Engineer: A tyrosine in a target helix sits beside the nanobody's CDR3 loop. The target is a HypC/HybG/HupF family hydrogenase formation chaperone from Candidatus Bathyarchaeota archaeon: MCWGVPARVLKLEKFKALVDFGGGIEREVLVAVEDLKVGDYVIVHAGIAISKIDKEEALKVLEAYMDMTIQLAREDGLNEEDVKQYYRELMSEISGGINHE

The starting nanobody is: EVQLVESGGGLVRAGGSLRLSCAASLRSRLFQLATYGWFRQDPGKEREFVAAIISLIDDTSYPDSVKGRFTISKDNARNAVYLQMNNLKPEDTAVYYCAVGLNLVPRGKDFNYWGQGTQVTVSS

In silico complex, binder last:
């Protein structure tokens, strides 16, 4: 299973990009995909943008992470609602519903 | 229920080093997804952020007061988190707490589970 994390490209240089993982977490990553543009969504693995994806694909990946984390939390008897709330907020940011104030 | 057990605290002279450990009672897959942090607190003061490791993006974060001296790490096989503290100063004296959050990106309140703490005392 690939442990890639969705992010949105904020700034782009020849071989590097500044990406936003959500919640204000911005990081510089290496670029290993062609034709990347500001505003595109990528999958980041080990500090490298390895795949370009669209918004719908990014949301599906986050939902899969949410579902897996909830299942694992349930198995360990942990609070599922905190996980759900966090992912709802993150997915809302990607959908463009959260303002940056 | 998550149990976090800190160890490795103690008395050390200024300029010395300590390595704190935090054993987590999480299953291996959940441990790999979680975000871990170290915090410290003097009596009567607010808890201060010291270090975090965000597993999913393989990223670490430190405030300026410890940057370059402290290193957070984790061992997925042992479900353990570490804080290497070098060049210790008297102002590093505090109770150190391990914390874990199940969220991808921590915001101030996002750490859900906390250990009981281990005392670090740095003498002049």
């Amino acid at each position: 299973m690939c442990w890639g994390v969705p992010a949105r490209v904020l700034k782009l240089e020849k071989f590097k990009a500044l990406v936003d993982f959500g919640g204000g977490i911005e990081r510089e990553v290496l670029v290993a995909v062609e034709d990347l543009k500001v505003g595109d969504y990528v999958i980041v693995h080990a500090g490298i943008a390895i795949s370009k994806i669209d918004k719908e694909e990014a949301l599906k990946v986050l939902e899969a992470y949410m579902d897996m984390t909830i299942q694992l939390a349930r198995e360990d008897g942990l609070n599922e609602e905190d996980v759900k709330q966090y992912y709802r907020e993150l997915m809302s940011e990607i959908s463009g519903g959260i303002n940056h104030e | 229920e998550v149990q976090l057990v800190e160890s490795g605290g103690g008395l050390v002279r200024a300029g010395g080093s300590l390595r704190l450990s935090c054993a987590a009672s999480l299953r291996s897959r959940l441990f790999q997804l979680a975000t871990y942090g170290w915090f410290r607190q003097d009596p009567g003061k607010e808890r201060e952020f010291v270090a975090a490791i965000i597993s999913l993006i393989d990223d670490t974060s430190y405030p300026d007061s410890v940057k370059g001296r402290f290193t957070i790490s984790k061992d997925n096989a042992r479900n353990a988190v570490y804080l290497q503290m070098n060049n210790l100063k008297p102002e590093d004296t505090a109770v150190y707490y391990c914390a874990v959050g199940l969220n991808l990106v921590p915001r101030g309140k996002d750490f859900n589970y906390w250990g009981q703490g281990t005392q670090v005392t740095v003498s002049s």

Analyst: That tyrosine is Y86, numbering each chain sequentially. Every structure and binding effect here is computed, and none is measured. Each trial is compared with the template, the best design so far.

Engineer: How's binding affected by Y36F/N103S/L104P?

Analyst: Hardly at all, in the prediction. Binder position 36 makes no steady contact either way. In CDR3, both new residues still touch the target's Y86, though P104 gives up the target's V5.

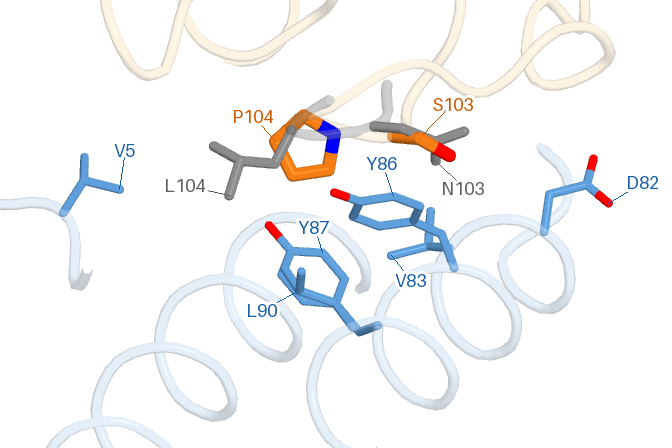
L104P and N103S near the target's V5, V83, Y86 and Y87, with old side chains gray, new ones orange and target residues blue. The close-ups each come from a single predicted structure, whose polar contacts are dashed; only those that persist from model to model count as bonds in the text.

Engineer: Judge the L102F variant: does predicted binding drop?

Analyst: No, it holds steady. The ring keeps this CDR3 position's hydrophobic contacts with the target's L78 and V83 and adds T69, with no evident reward.

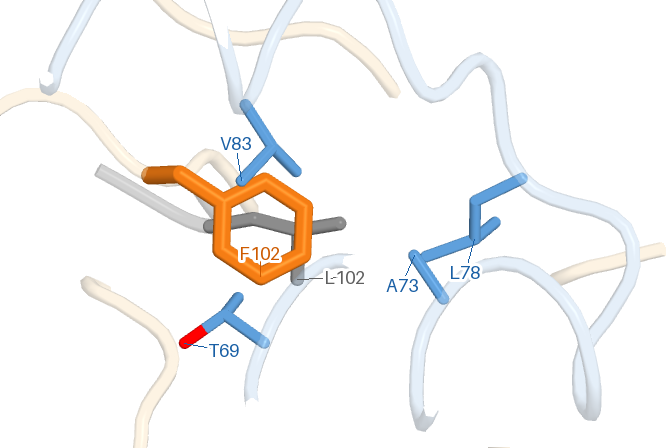
L102F beside the target's T69, L78 and V83.

Engineer: Would L30T/L104I/R107Y make the binder better?

Analyst: Probably not; it looks unchanged in the model. In CDR1, T30 trades contact with the target's L72 for a hydrogen bond to D76. I104 keeps the target's Y86 but loses V5, and Y107 forfeits the salt bridge to the target's E89.

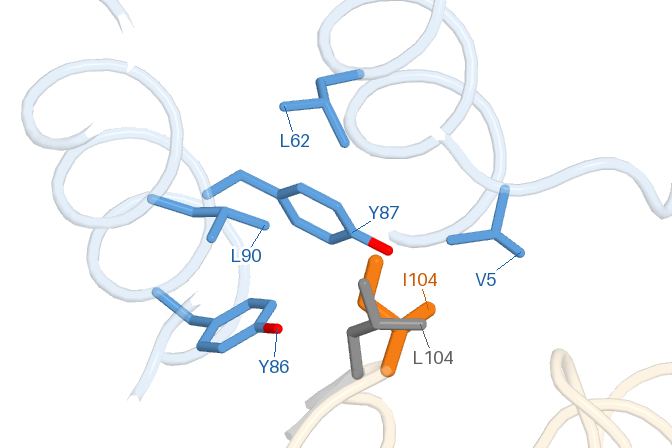
L104I with the target's V5, Y86 and Y87.

Engineer: What does R27N/I57V/N112H do to binding?

Analyst: Little, by prediction. Binder position 27 loses its salt bridges to the target's E75 and D76 but keeps a backbone hydrogen bond to D76. In CDR2, the shorter V57 retains the target's V5 but not F21. H112 rests against the target's D82, where asparagine made a hydrogen bond.

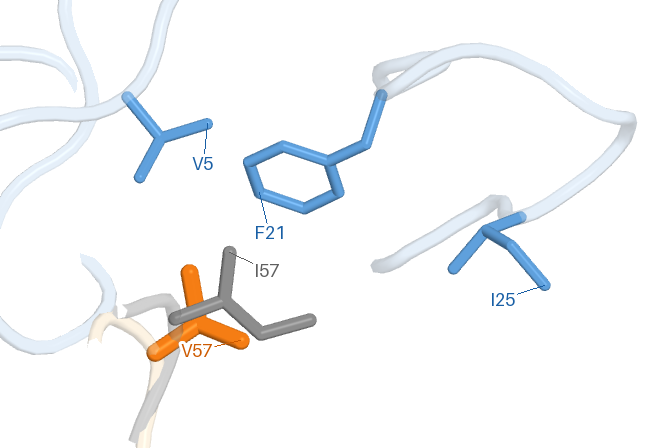
I57V near the target's V5, F21 and I25.

Engineer: Does binding fall with I57V/L102H/Y113M?

Analyst: Yes, it's predicted to drop, and the binder can't be placed reliably, so the new contacts are unknown. The binder's L102 and Y113 both lay against the target's L78. A polar histidine may suit that greasy patch poorly, but its effect isn't isolated.

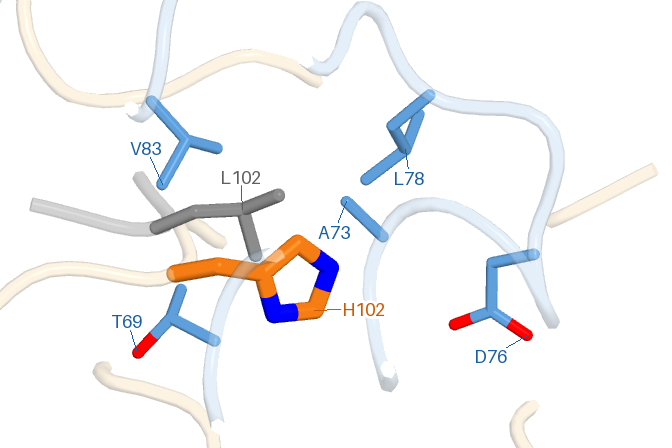
L102H with the target's A73, L78 and V83.

Engineer: Would L102A/L104P/K109E improve the binder?

Analyst: Probably not; the prediction is worse, with no trustworthy arrangement of the complex. Alanine may be too short to cover the target's L78 and V83 as L102 did. P104 was tolerated earlier and K109 had no steady contact, but either replacement could contribute.

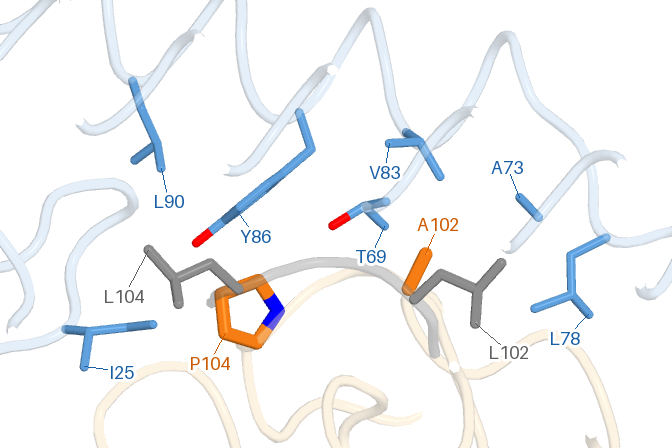
L104P and L102A near the target's L78, V83 and Y86.

Engineer: How does binding respond to L30A/L33I/V105Q?

Analyst: It barely moves in the model. In CDR1, A30 keeps the target's L72 but loses D76, while I33 keeps M68 and exchanges W3 for L72. In CDR3, Q105 lies along the target's G23, I25 and Y86, without valine's backbone hydrogen bond to Y86.

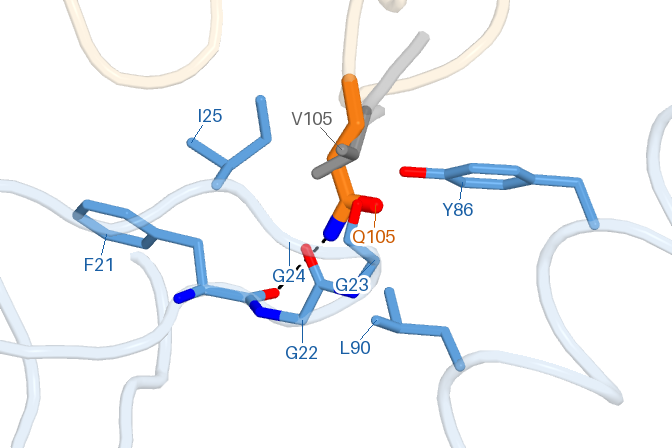
V105Q beside the target's G23, I25 and Y86.

Engineer: Judge N103L: does predicted binding weaken?

Analyst: No, it stays level. Asparagine sat against the target's Y86, whereas leucine only grazes Y86 and Y87. Added hydrophobicity alone seems insufficient here.

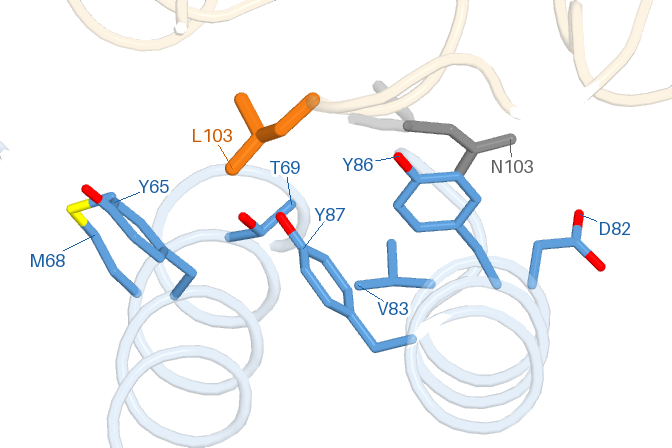
N103L near the target's V83, Y86 and Y87.

Engineer: Would L30V/L56Y/I57F make a better binder?

Analyst: Probably not; it's predicted to be worse, and its placement is uncertain. In the template, L30 meets the target's L72 and D76, L56 meets Y65, and I57 meets V5 and F21. Neighbouring rings in CDR2 might crowd that surface, though V30 can't be excluded.

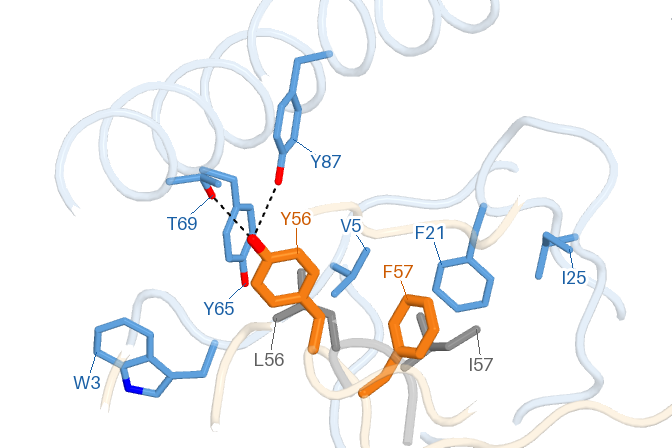
L56Y and I57F near the target's V5, F21 and Y65.

Engineer: How's binding affected by V105S?

Analyst: Very positively, in the prediction, and this becomes the template. Valine touched the target's I25 and made a backbone hydrogen bond to Y86; serine simply nestles against Y86. The binder's L33 gains the target's Y65, while L30 loses D76 and N112 loses its hydrogen bond to D82.

Those changes don't explain so large a gain. The small polar side chain may let CDR3 settle differently, since the binder's L104 now makes the backbone bond to Y86 and P106 touches I25.

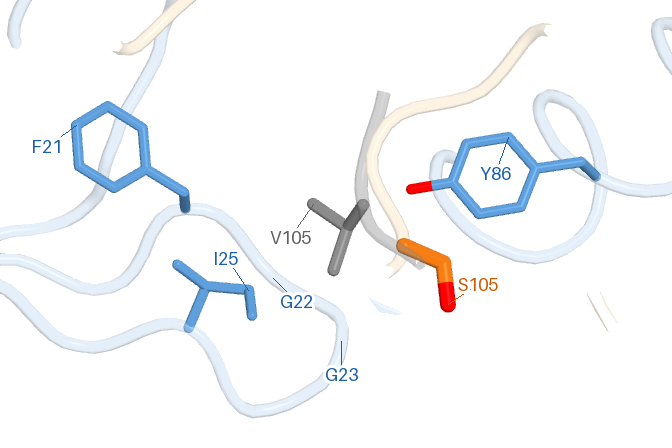
V105S beside the target's G23, I25 and Y86.

Engineer: Take R27H/L102I/S105A: does binding drop?

Analyst: Yes, the model has it falling. H27 replaces salt bridges to the target's E75 and D76 with a backbone hydrogen bond to D76. I102 keeps the target's L78 and V83. A105 stays against the target's Y86 and gains a backbone bond to it. Losing serine's hydroxyl may matter, but the replacements can't be separated.

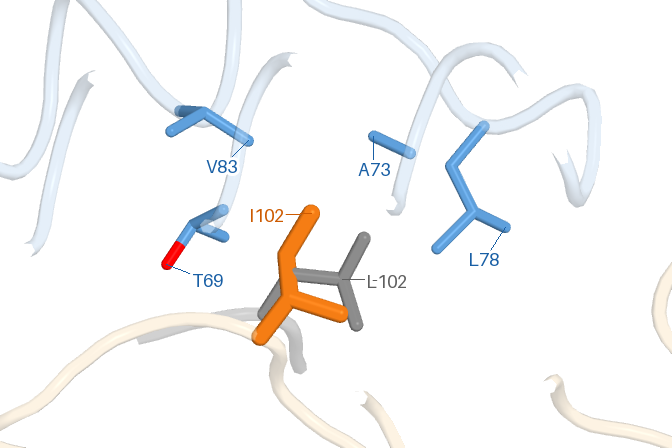
L102I with the target's T69, L78 and V83.

Engineer: Would N103V/L104P/P106V improve things?

Analyst: Probably, yes; predicted binding improves, making this the template. Where asparagine touched only the target's Y86, V103 fits against V83, Y86 and Y87, a hydrophobic surface that plausibly suits its compact branching. P104 loses Y87 but keeps the contact and backbone bond with Y86.

V106 retains the target's I25, adds G24 and forms a backbone-to-backbone hydrogen bond with G23. Unlike proline, valine has a backbone NH to offer. The credit belongs to the group.

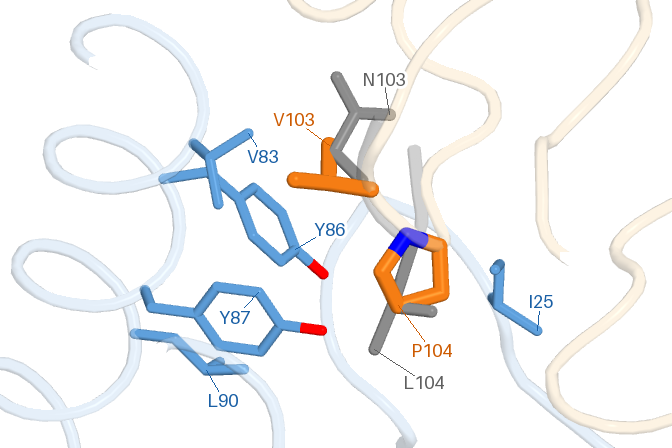
L104P and N103V against the target's V83, Y86 and Y87.

Engineer: What happens to binding with L26M/S61Y/P104E?

Analyst: It's predicted to suffer badly. M26 loses a faint contact with the target's L78, while Y61 reaches the target's I25 and R27. E104 keeps the backbone bond to the target's Y86 and hydrogen-bonds to Y87, but no longer presses against Y86. The binder's R107 also loses its salt bridge to E89. A charge amid these aromatic rings may be costly, though it isn't tested alone.

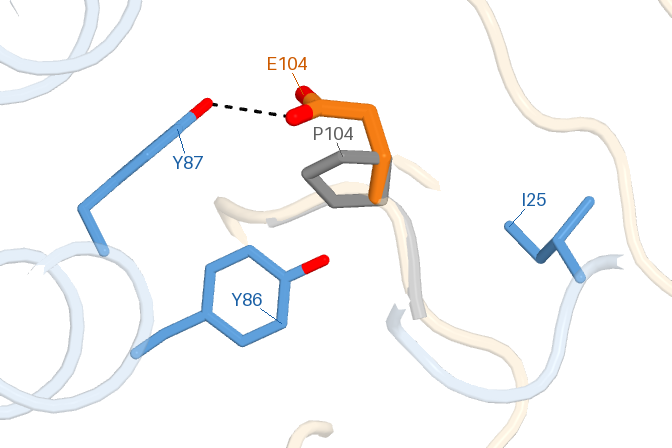
P104E near the target's I25, Y86 and Y87.

Engineer: Judge P104L/R107T/K109A: does predicted binding drop?

Analyst: Yes, sharply. L104 meets the target's Y86 much as proline did. But in this template both R107 and K109 form salt bridges with the target's E89, and neither replacement makes steady contact. The binder's S105 also loses the target's G23. Removing both positive charges is a plausible cause, since losing R107 was tolerated earlier with K109 present, although on a different template.

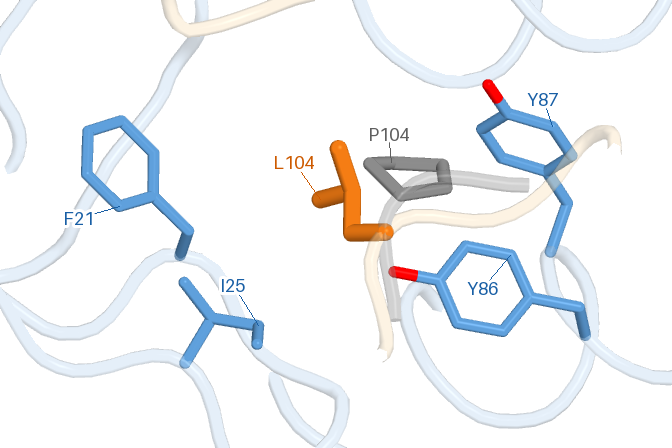
P104L with the target's I25, Y86 and Y87.

Engineer: Would R27N alone make the binder better?

Analyst: Probably not; the prediction is about the same. In this template, the arginine rests against the target's D76 without a salt bridge, and asparagine merely brushes it. That contact seems dispensable.

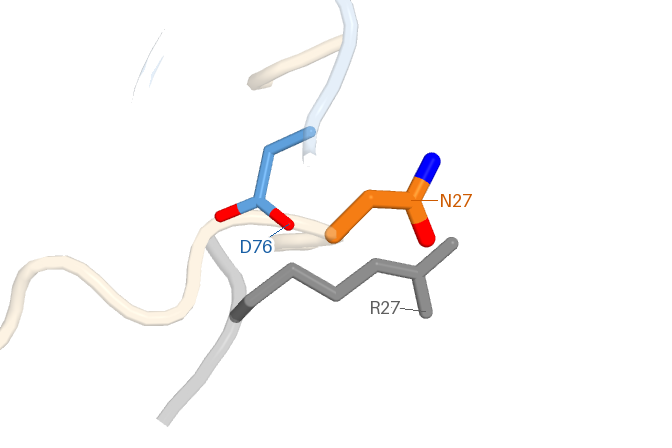
R27N beside the target's D76.

Engineer: How's binding affected by Y36F/I57L/G108E?

Analyst: Positively, by prediction, so this becomes the template. L57 keeps isoleucine's contacts with the target's V5 and F21 and adds I25, perhaps because its branching fits that hydrophobic patch better. Binder positions 36 and 108 have no steady contact before or after, but could contribute indirectly. Elsewhere, the binder's L33 regains the target's M68, while L102 loses L78.

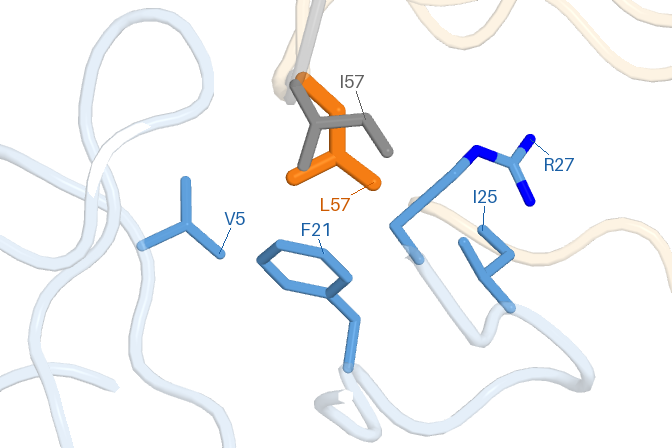
I57L against the target's V5, F21 and I25.

Engineer: Which design is best overall?

Analyst: That one, carrying Y36F/I57L/N103V/L104P/V105S/P106V/G108E. Its predicted binding is far better than the starting design's, and its interface is confidently modelled: EVQLVESGGGLVRAGGSLRLSCAASLRSRLFQLATFGWFRQDPGKEREFVAAIISLLDDTSYPDSVKGRFTISKDNARNAVYLQMNNLKPEDTAVYYCAVGLVPSVREKDFNYWGQGTQVTVSS

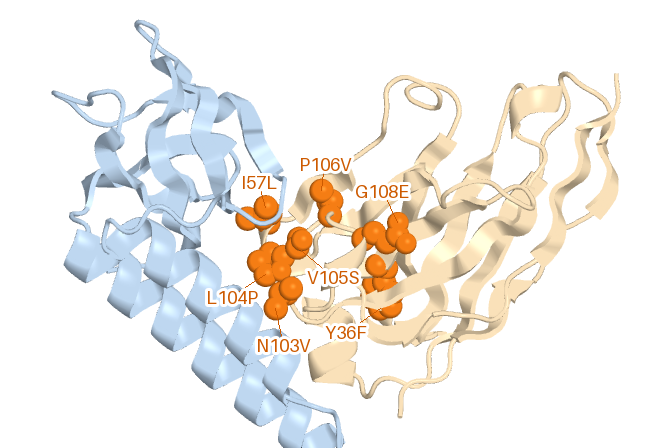
The final complex, with the target pale blue, the binder pale orange and side chains that differ from the start as orange spheres.

Engineer: What does this target want from a binder?

Analyst: The predictions favor a CDR3 fitted around the target's Y86 and the loop at G23. Serine at binder position 105 has the clearest support, and V103, P104 and V106 help as a set, combining compact nonpolar contacts with backbone hydrogen bonds.

They also favor leucine or phenylalanine at binder position 102 near the target's V83, an aliphatic residue at 57 against V5 and F21, and positive charge facing E89. CDR1 covers the target's M68, L72 and D76 and tolerates more variation.

The choices to avoid, each seen only alongside other replacements, are histidine or alanine at binder position 102, glutamate at 104, paired aromatics at 56 and 57, and removing both positive charges at 107 and 109.